Client: What chemical problem does this site on ferrous iron transport protein A, from Anaerospora, pose for a nanobody?

Consultant: Hydrophobic side chains on the target's strands lie among acidic and basic groups, so a binder must cover greasy surface while accommodating charges. The structures and binding changes discussed here all come from computation, not measurement.

Client: Here is the target: MDDVMPLTLLKRGDKAIVASLEPLTAAHFSKLSAFGILPDVLVCVVQSSPAVILQIDYTKVALDRRIAQGIMVVKLRK

And the starting nanobody: QVQLVESGGGLVQAEGSLRLSCLVSGDVSSSNVLGWYRQAPGKQREFVARIYNSGSTNYADSVRGRFTISKDNSKKTLYLQMGSLQPEDTAVYYCRLRSEDLYWGQGTQVTVSS

Predicted starting complex, target first:
Amino acid sequence: MDDVMPLTLLKRGDKAIVASLEPLTAAHFSKLSAFGILPDVLVCVVQSSPAVILQIDYTKVALDRRIAQGIMVVKLRK
Amino acid sequence: QVQLVESGGGLVQAEGSLRLSCLVSGDVSSSNVLGWYRQAPGKQREFVARIYNSGSTNYADSVRGRFTISKDNSKKTLYLQMGSLQPEDTAVYYCRLRSEDLYWGQGTQVTVSS
Repeated sequence: MDDVMPLTLLKRGDKAIVASLEPLTAAHFSKLSAFGILPDVLVCVVQSSPAVILQIDYTKVALDRRIAQGIMVVKLRK
Repeated sequence: QVQLVESGGGLVQAEGSLRLSCLVSGDVSSSNVLGWYRQAPGKQREFVARIYNSGSTNYADSVRGRFTISKDNSKKTLYLQMGSLQPEDTAVYYCRLRSEDLYWGQGTQVTVSS
């Protein structure tokens, strides 16, 4: 399995490290970074559909799946 | 738990080369991101390079083309091959392992003289 993948491939309960936001437009990158979605940040998937909901520290962030496809992550395993 | 021990730092002349090593020991999750960071006197610690389990790498613009990150899983060792070194590369270099938890080494000093 490739360890860097789109965020949208994760399921509820999965944890991941943000790897890259380069596929996103500058406007989307700016908005996501303001919510704390940056490389090396730990995220937990609260919901994968119809919208993606991430837990980042004490905050939940809702994302359109099209935007979430541009967030590349490393899925954590136990 | 997890321990990171850097080695290979030292004094080197400008345009020289140096290879840093980071030995990773302990109960390490198979899902992790290894990297190198550095901190020059009076500055914030900054990203240098990272490597993913797939072998994919990412570099800070200031070192791209001059530094190469690699790892040897059988030796549990992360490497940083530094070439074309300049005085501005002078810093303490830290090994970092990001999993669900975050681990740092104690650092190794690299000094580049003109």

Numbering runs sequentially along each chain, without an antibody scheme, and every change is in the nanobody. The first step makes R96->N and R98->K in CDR3. What happens?

Consultant: Together they are predicted to diminish binding sharply. R96 forms a salt bridge with target D40, while R98 lies against target I17 and hydrogen-bonds to the D40 backbone. The variant has no reliable pose. Asparagine lacks the charge and lysine the flat guanidinium group, and either loss could matter.

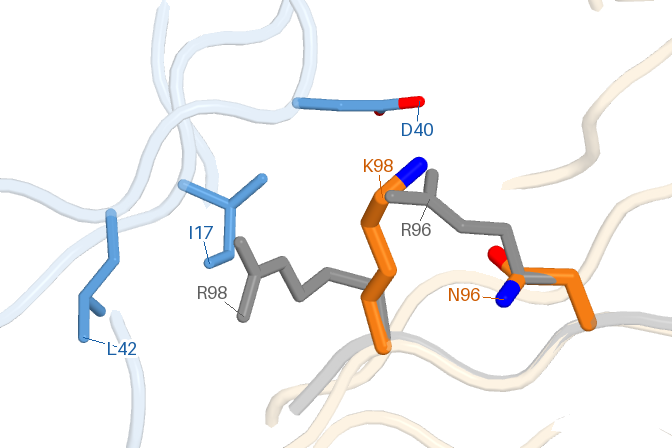
R96->N and R98->K overlaid on the parent pose near I17, D40 and L42, with old side chains gray, new ones orange and target residues blue. In every panel, a dashed line is a polar contact in that particular model; the description keeps to bonds found in a majority of the models.

Client: What about N53->D in CDR2 with R98->H?

Consultant: Predicted binding diminishes steeply, and the model cannot place the nanobody with confidence. The N53 backbone hydrogen-bonds to target D3, so aspartate there may bring like charges together. Histidine also lacks the reach of R98.

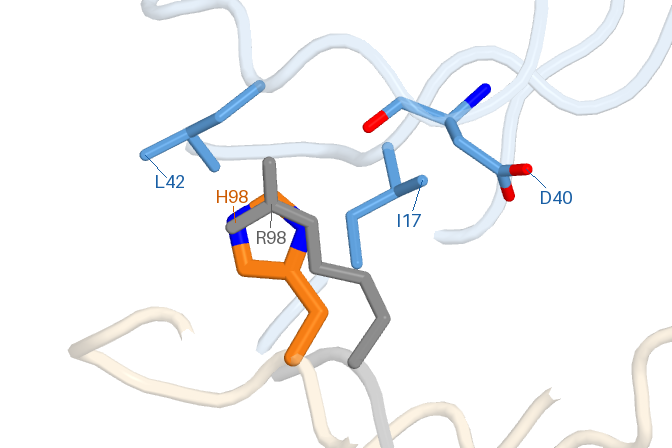
R98->H beside target I17, D40 and L42.

Client: And S31->Q alone, in CDR1?

Consultant: It is predicted to diminish binding greatly. S31 touches target L76 and hydrogen-bonds to the backbone of target K75 and R77. Glutamine yields no dependable pose, perhaps because it is too long to fit so near the main chain.

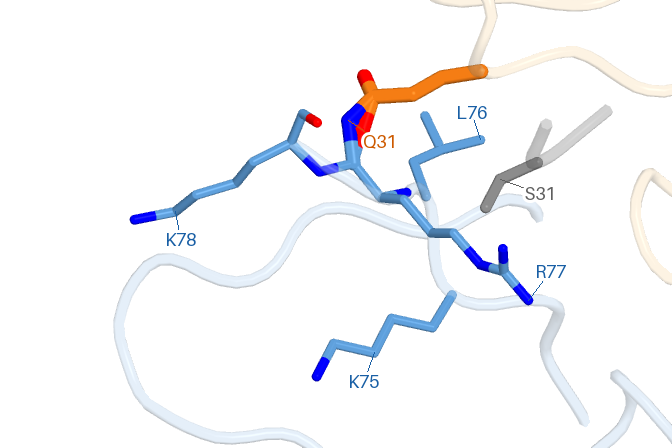
S31->Q with target K75, L76, R77 and K78.

Client: How do Y52->F and S54->G fare in CDR2?

Consultant: Predicted binding is essentially unchanged, so the parent sequence stays. Y52 covers target V4, A19 and V74 and hydrogen-bonds to the A19 backbone; phenylalanine keeps only the packing against A19 and V74. Glycine gives up serine's hydrogen bonds to target D3 and just grazes the N-terminus. Binder R50 trades its salt bridge to target D40 for contact with P39, N53 loses its bond to D3, and R96 packs less against D40. The contacts don't explain why this costs so little.

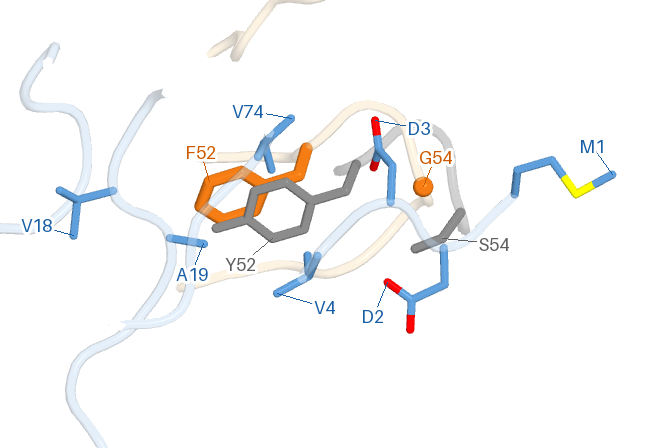
Y52->F and S54->G near target D3, V4, A19 and V74.

Client: What does S31->W do?

Consultant: Tryptophan is predicted to diminish binding, though less than glutamine. Again no trustworthy pose emerges. A bulky ring probably fits poorly where serine nestles against the backbone around target L76.

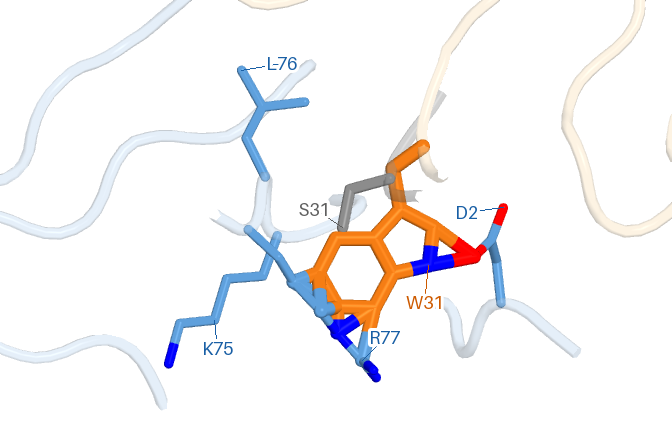
S31->W with target D2, K75, L76 and R77.

Client: Suppose Y52->F comes with L102->I in CDR3.

Consultant: That pair is predicted to boost binding, and it becomes the parent sequence. F52 loses the hydroxyl's bond to target A19 but still covers V4, A19 and V74, a hydrophobic patch suited to a plain ring. Neither residue at 102 touches the target steadily. Binder Y37 and R50 lose their bonds to target D40, and the S54 side chain its bond to D3, so contacts alone don't account for the gain, and neither change can claim it.

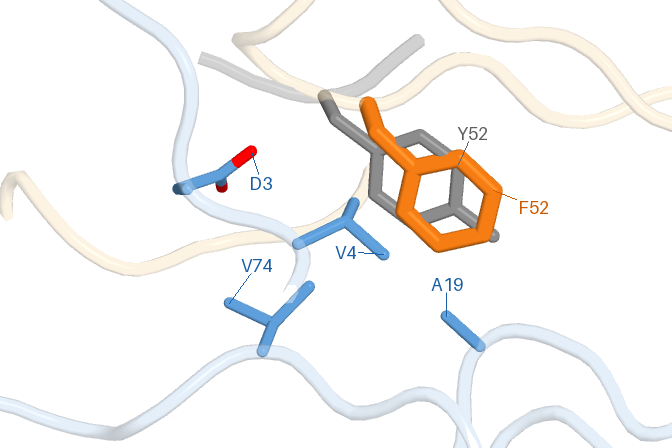
Y52->F beside target D3, V4, A19 and V74.

Client: From that parent sequence, what about S54->M?

Consultant: The prediction is diminished binding. S54 rests against target D2, with a backbone hydrogen bond to D3. Methionine spreads over M1, D2 and D3 but loses that bond, although binder N53 gains one to D3. A greasy chain may be a poor partner for this acidic stretch.

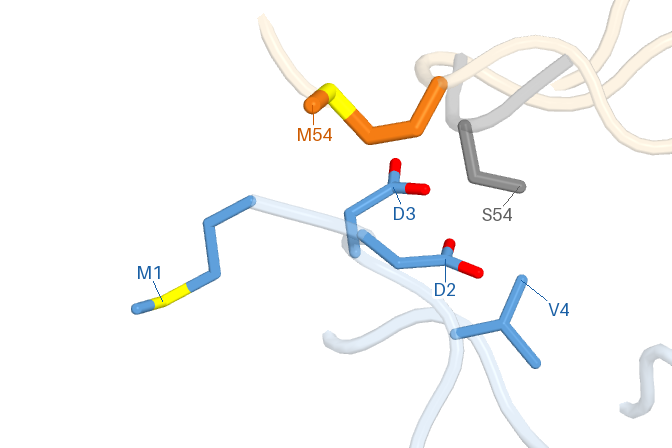
S54->M with target M1, D2, D3 and V4.

Client: And V33->D in CDR1 with R98->M?

Consultant: Binding is predicted to diminish drastically, with no settled pose. V33 only brushes target I17 and V74, but aspartate would put a charge beside those hydrophobic residues. R98 in this parent sequence also forms a salt bridge with target D40, which methionine cannot supply.

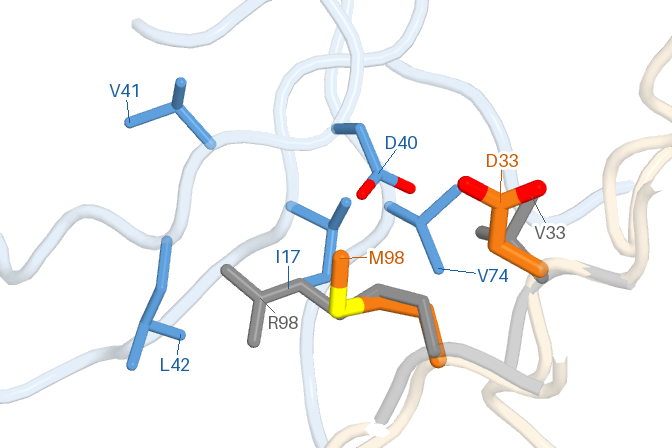
V33->D and R98->M overlaid on the parent pose near target I17, D40 and V74.

Client: How does S54->L compare with the parent sequence?

Consultant: Leucine is predicted to diminish binding. Like methionine, it touches target M1, D2 and D3 without the backbone hydrogen bond. Binder S31 also loses its bond to target R77, and R98 its packing against D40, suggesting that bulk here shifts the wider interface.

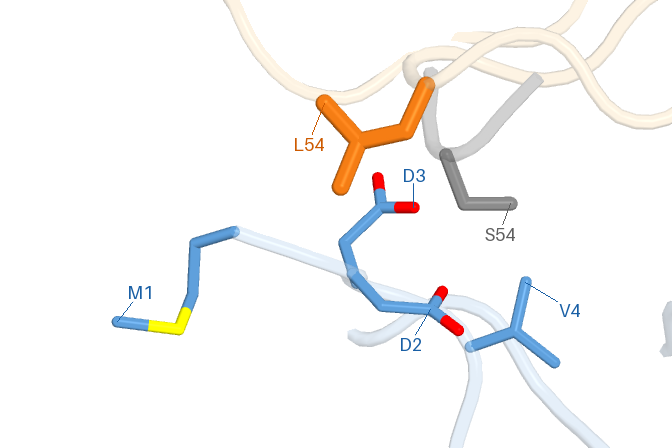
S54->L with target M1, D2, D3 and V4.

Client: What follows from F52->W?

Consultant: Diminished binding is expected. The larger ring keeps target A19 and V74 and reaches I17 and V18, but lets go of V4. The patch seems to suit a six-membered ring better, even though tryptophan touches more residues.

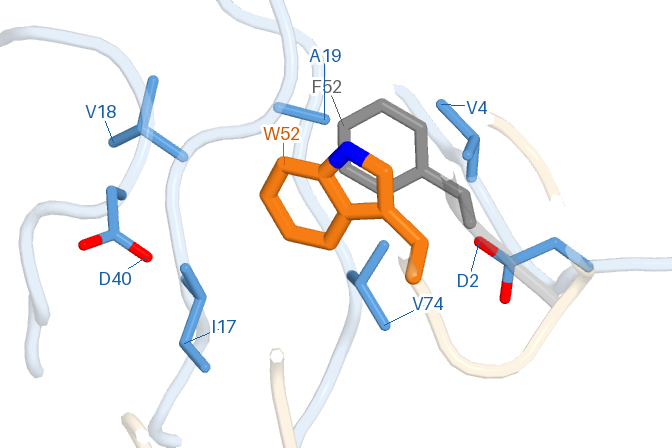
F52->W among target V4, I17, V18, A19 and V74.

Client: What about S54->V with R98->Y?

Consultant: They are predicted to diminish binding severely, and the pose becomes uncertain. Valine puts a branched hydrophobic group by target D2 and D3. Tyrosine might cover target I17, but has no positive charge for D40.

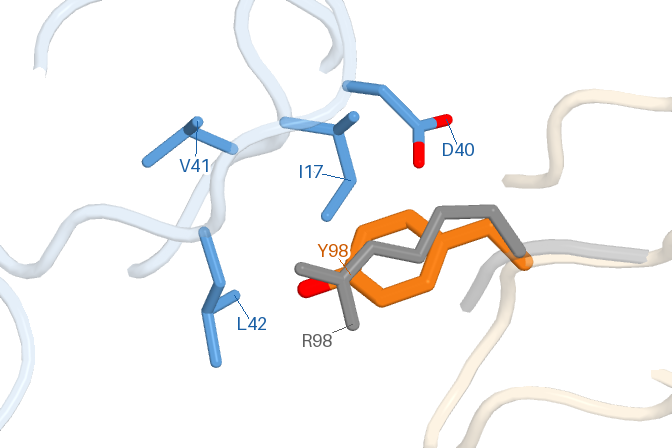
R98->Y overlaid on the parent pose near target I17, D40, V41 and L42.

Client: And R98->S with E100->I, both in CDR3?

Consultant: Here predicted binding diminishes heavily. E100 lies against target K15 and forms a salt bridge with it, so this step removes the charged partner of K15 along with the arginine spanning target I17 and D40. No convincing pose remains.

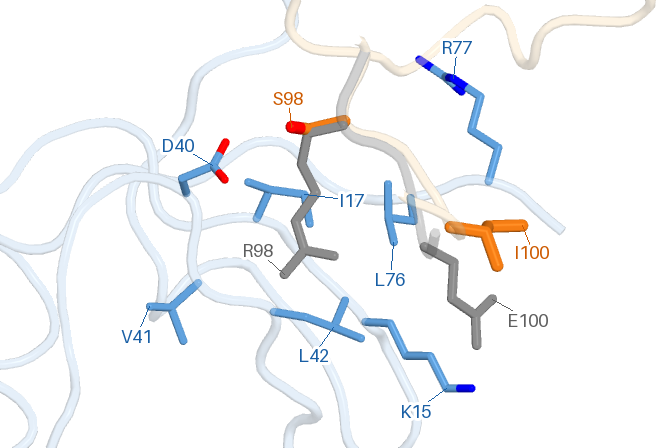
R98->S and E100->I overlaid on the parent pose near target K15, I17 and D40.

Client: What does T57->A do in CDR2?

Consultant: It is predicted to boost binding and is carried into the parent sequence. Neither threonine nor alanine makes lasting contact with the target, so the interface offers no explanation. An effect on the loop's shape is possible.

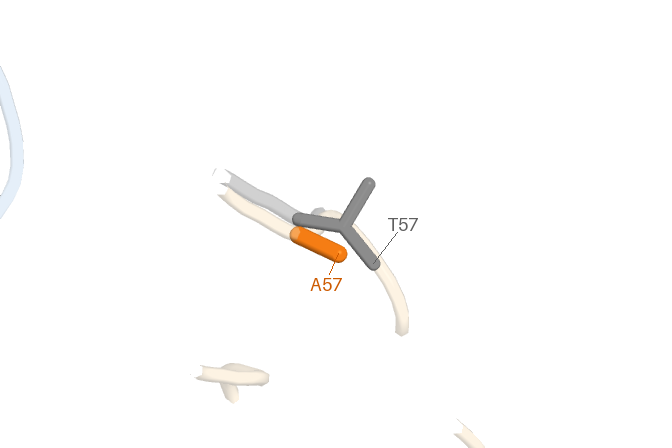
T57->A, with no target residue near enough to draw.

Client: Then R98->D with E100->Y?

Consultant: A large drop in binding is predicted, with no credible pose. Aspartate puts a negative charge where arginine meets target D40, inviting repulsion, and tyrosine cannot keep the salt bridge to target K15.

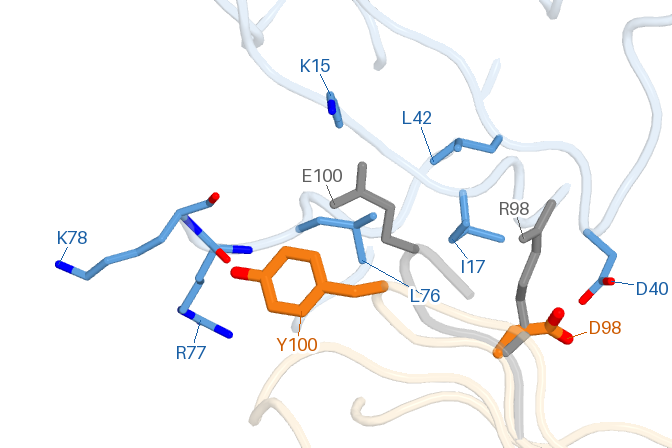
R98->D and E100->Y overlaid on the parent pose near target K15, I17 and D40.

Client: How about S54->Y with R98->N?

Consultant: This pair is predicted to diminish binding markedly, and its placement is unresolved. Tyrosine may crowd target D2 and D3, while asparagine is probably too short to span I17 and D40. As with the earlier replacements of R98, a second change prevents assigning the loss.

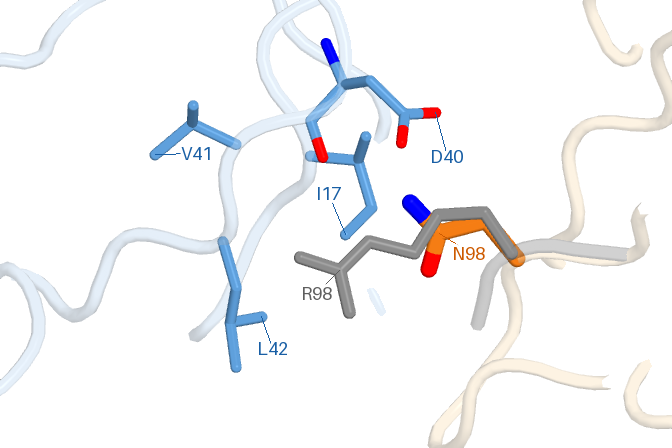
R98->N overlaid on the parent pose near target I17, D40, V41 and L42.

Client: What comes of R96->K and D101->N in CDR3?

Consultant: Boosted binding is predicted, and both join the parent sequence. Lysine keeps the salt bridge to target D40, while position 101 has no steady contact before or after. The framework's Y37 regains its hydrogen bond to D40, R50 regains its salt bridge, and V33 settles against target I17, though R98 loses its own salt bridge. The smaller head of lysine may leave room for other partners around D40.

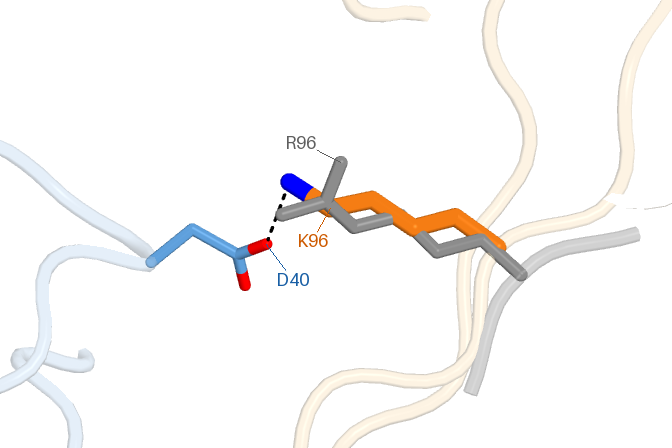
R96->K beside target D40.

Client: What if A57->T and K96->R restore those starting residues?

Consultant: That is predicted to diminish binding strongly. Position 57 still makes no steady contact, and arginine still pairs with target D40, but Y37 and R50 lose their bonds to it. This fits crowding by arginine, although threonine may contribute.

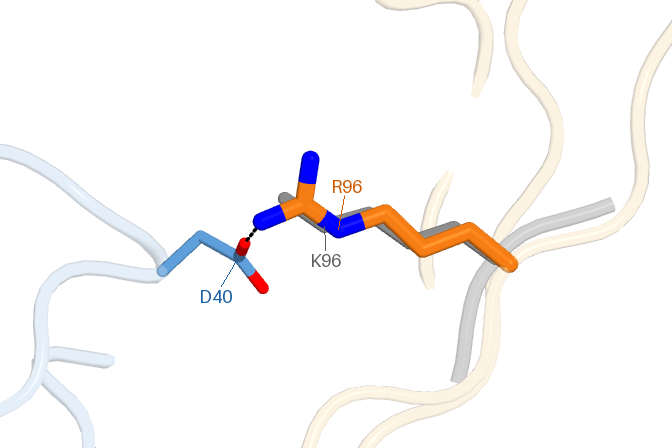
K96->R beside target D40.

Client: And S31->A with K96->R?

Consultant: Predicted binding again diminishes sharply. Alanine keeps contact with target L76 but has no hydroxyl for the R77 backbone. R96 holds the salt bridge to target D40, yet Y37 loses its hydrogen bond there and R98 slips off target L42. Both returns to arginine cost the Y37 bond, which points toward lysine without isolating its effect.

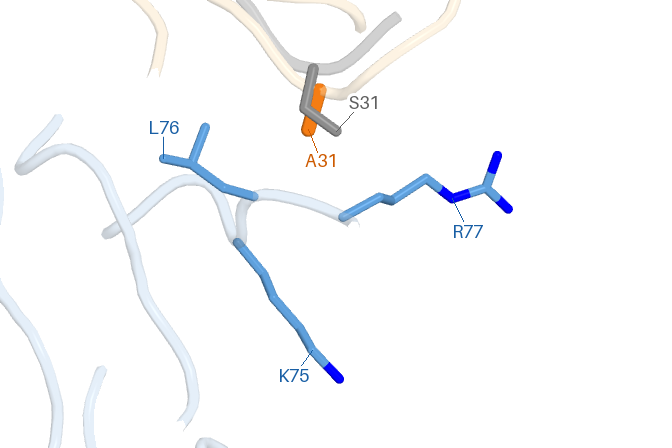
S31->A with target K75, L76 and R77.

Client: What about F52->N with S54->M?

Consultant: The combination is predicted to diminish binding greatly, leaving no well-defined pose. Small, polar asparagine is unlikely to cover target V4, A19 and V74 as the ring does, and methionine at 54 is already unfavorable alone in an earlier parent sequence.

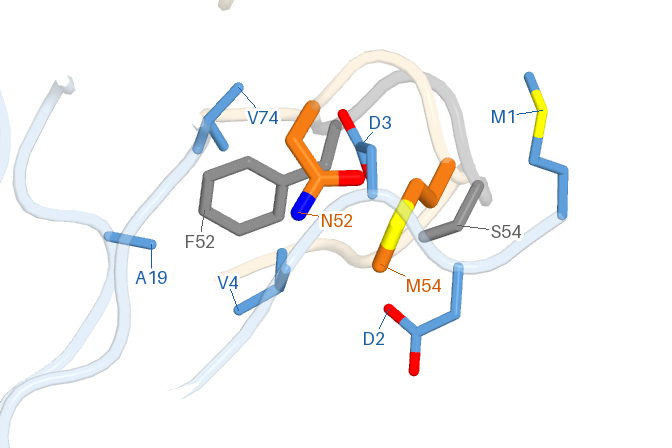
F52->N and S54->M overlaid on the parent pose near target D2, D3, V4, A19 and V74.

Client: Which design comes out best overall?

Consultant: The one carrying Y52->F, T57->A, R96->K, D101->N and L102->I. It is predicted to bind far better than the start, with moderate confidence in the modelled interface.

Its sequence is: QVQLVESGGGLVQAEGSLRLSCLVSGDVSSSNVLGWYRQAPGKQREFVARIFNSGSANYADSVRGRFTISKDNSKKTLYLQMGSLQPEDTAVYYCKLRSENIYWGQGTQVTVSS

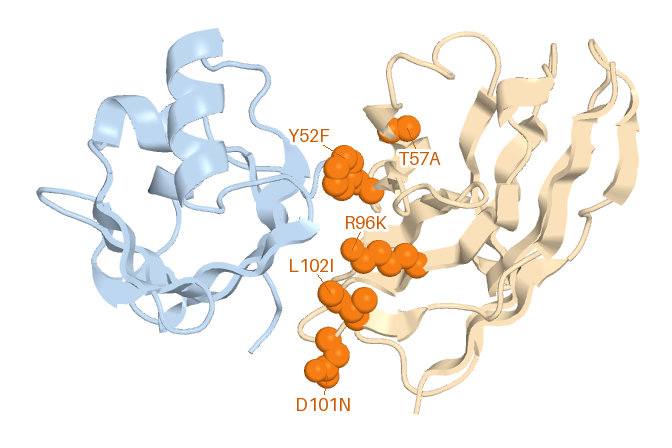
The final complex, with the target pale blue, the binder pale orange and side chains that differ from the start as orange spheres.

Client: So what does this target want from a binder?

Consultant: The predictions favor surrounding target D40 with a hydrogen bond from Y37 and positive charges from R50 and position 96, apparently best as lysine. They favor keeping R98, which lies across target I17, D40 and L42 and bonds to the D40 backbone, and E100 opposite target K15. Every variant lacking R98 fares far worse, though each carries another change.

For the hydrophobic surface, they favor phenylalanine at 52 over target V4, A19 and V74, with V33 against I17 and V74. Near the target's backbone they favor small polar residues: S31 by L76 and R77, and N53 and S54 by D3. Alanine at 57 helps for reasons the contacts don't reveal.

They argue against larger side chains at 31 or 54, tryptophan at 52 and, less certainly, acidic residues facing target D3, D40 or the hydrophobic patch.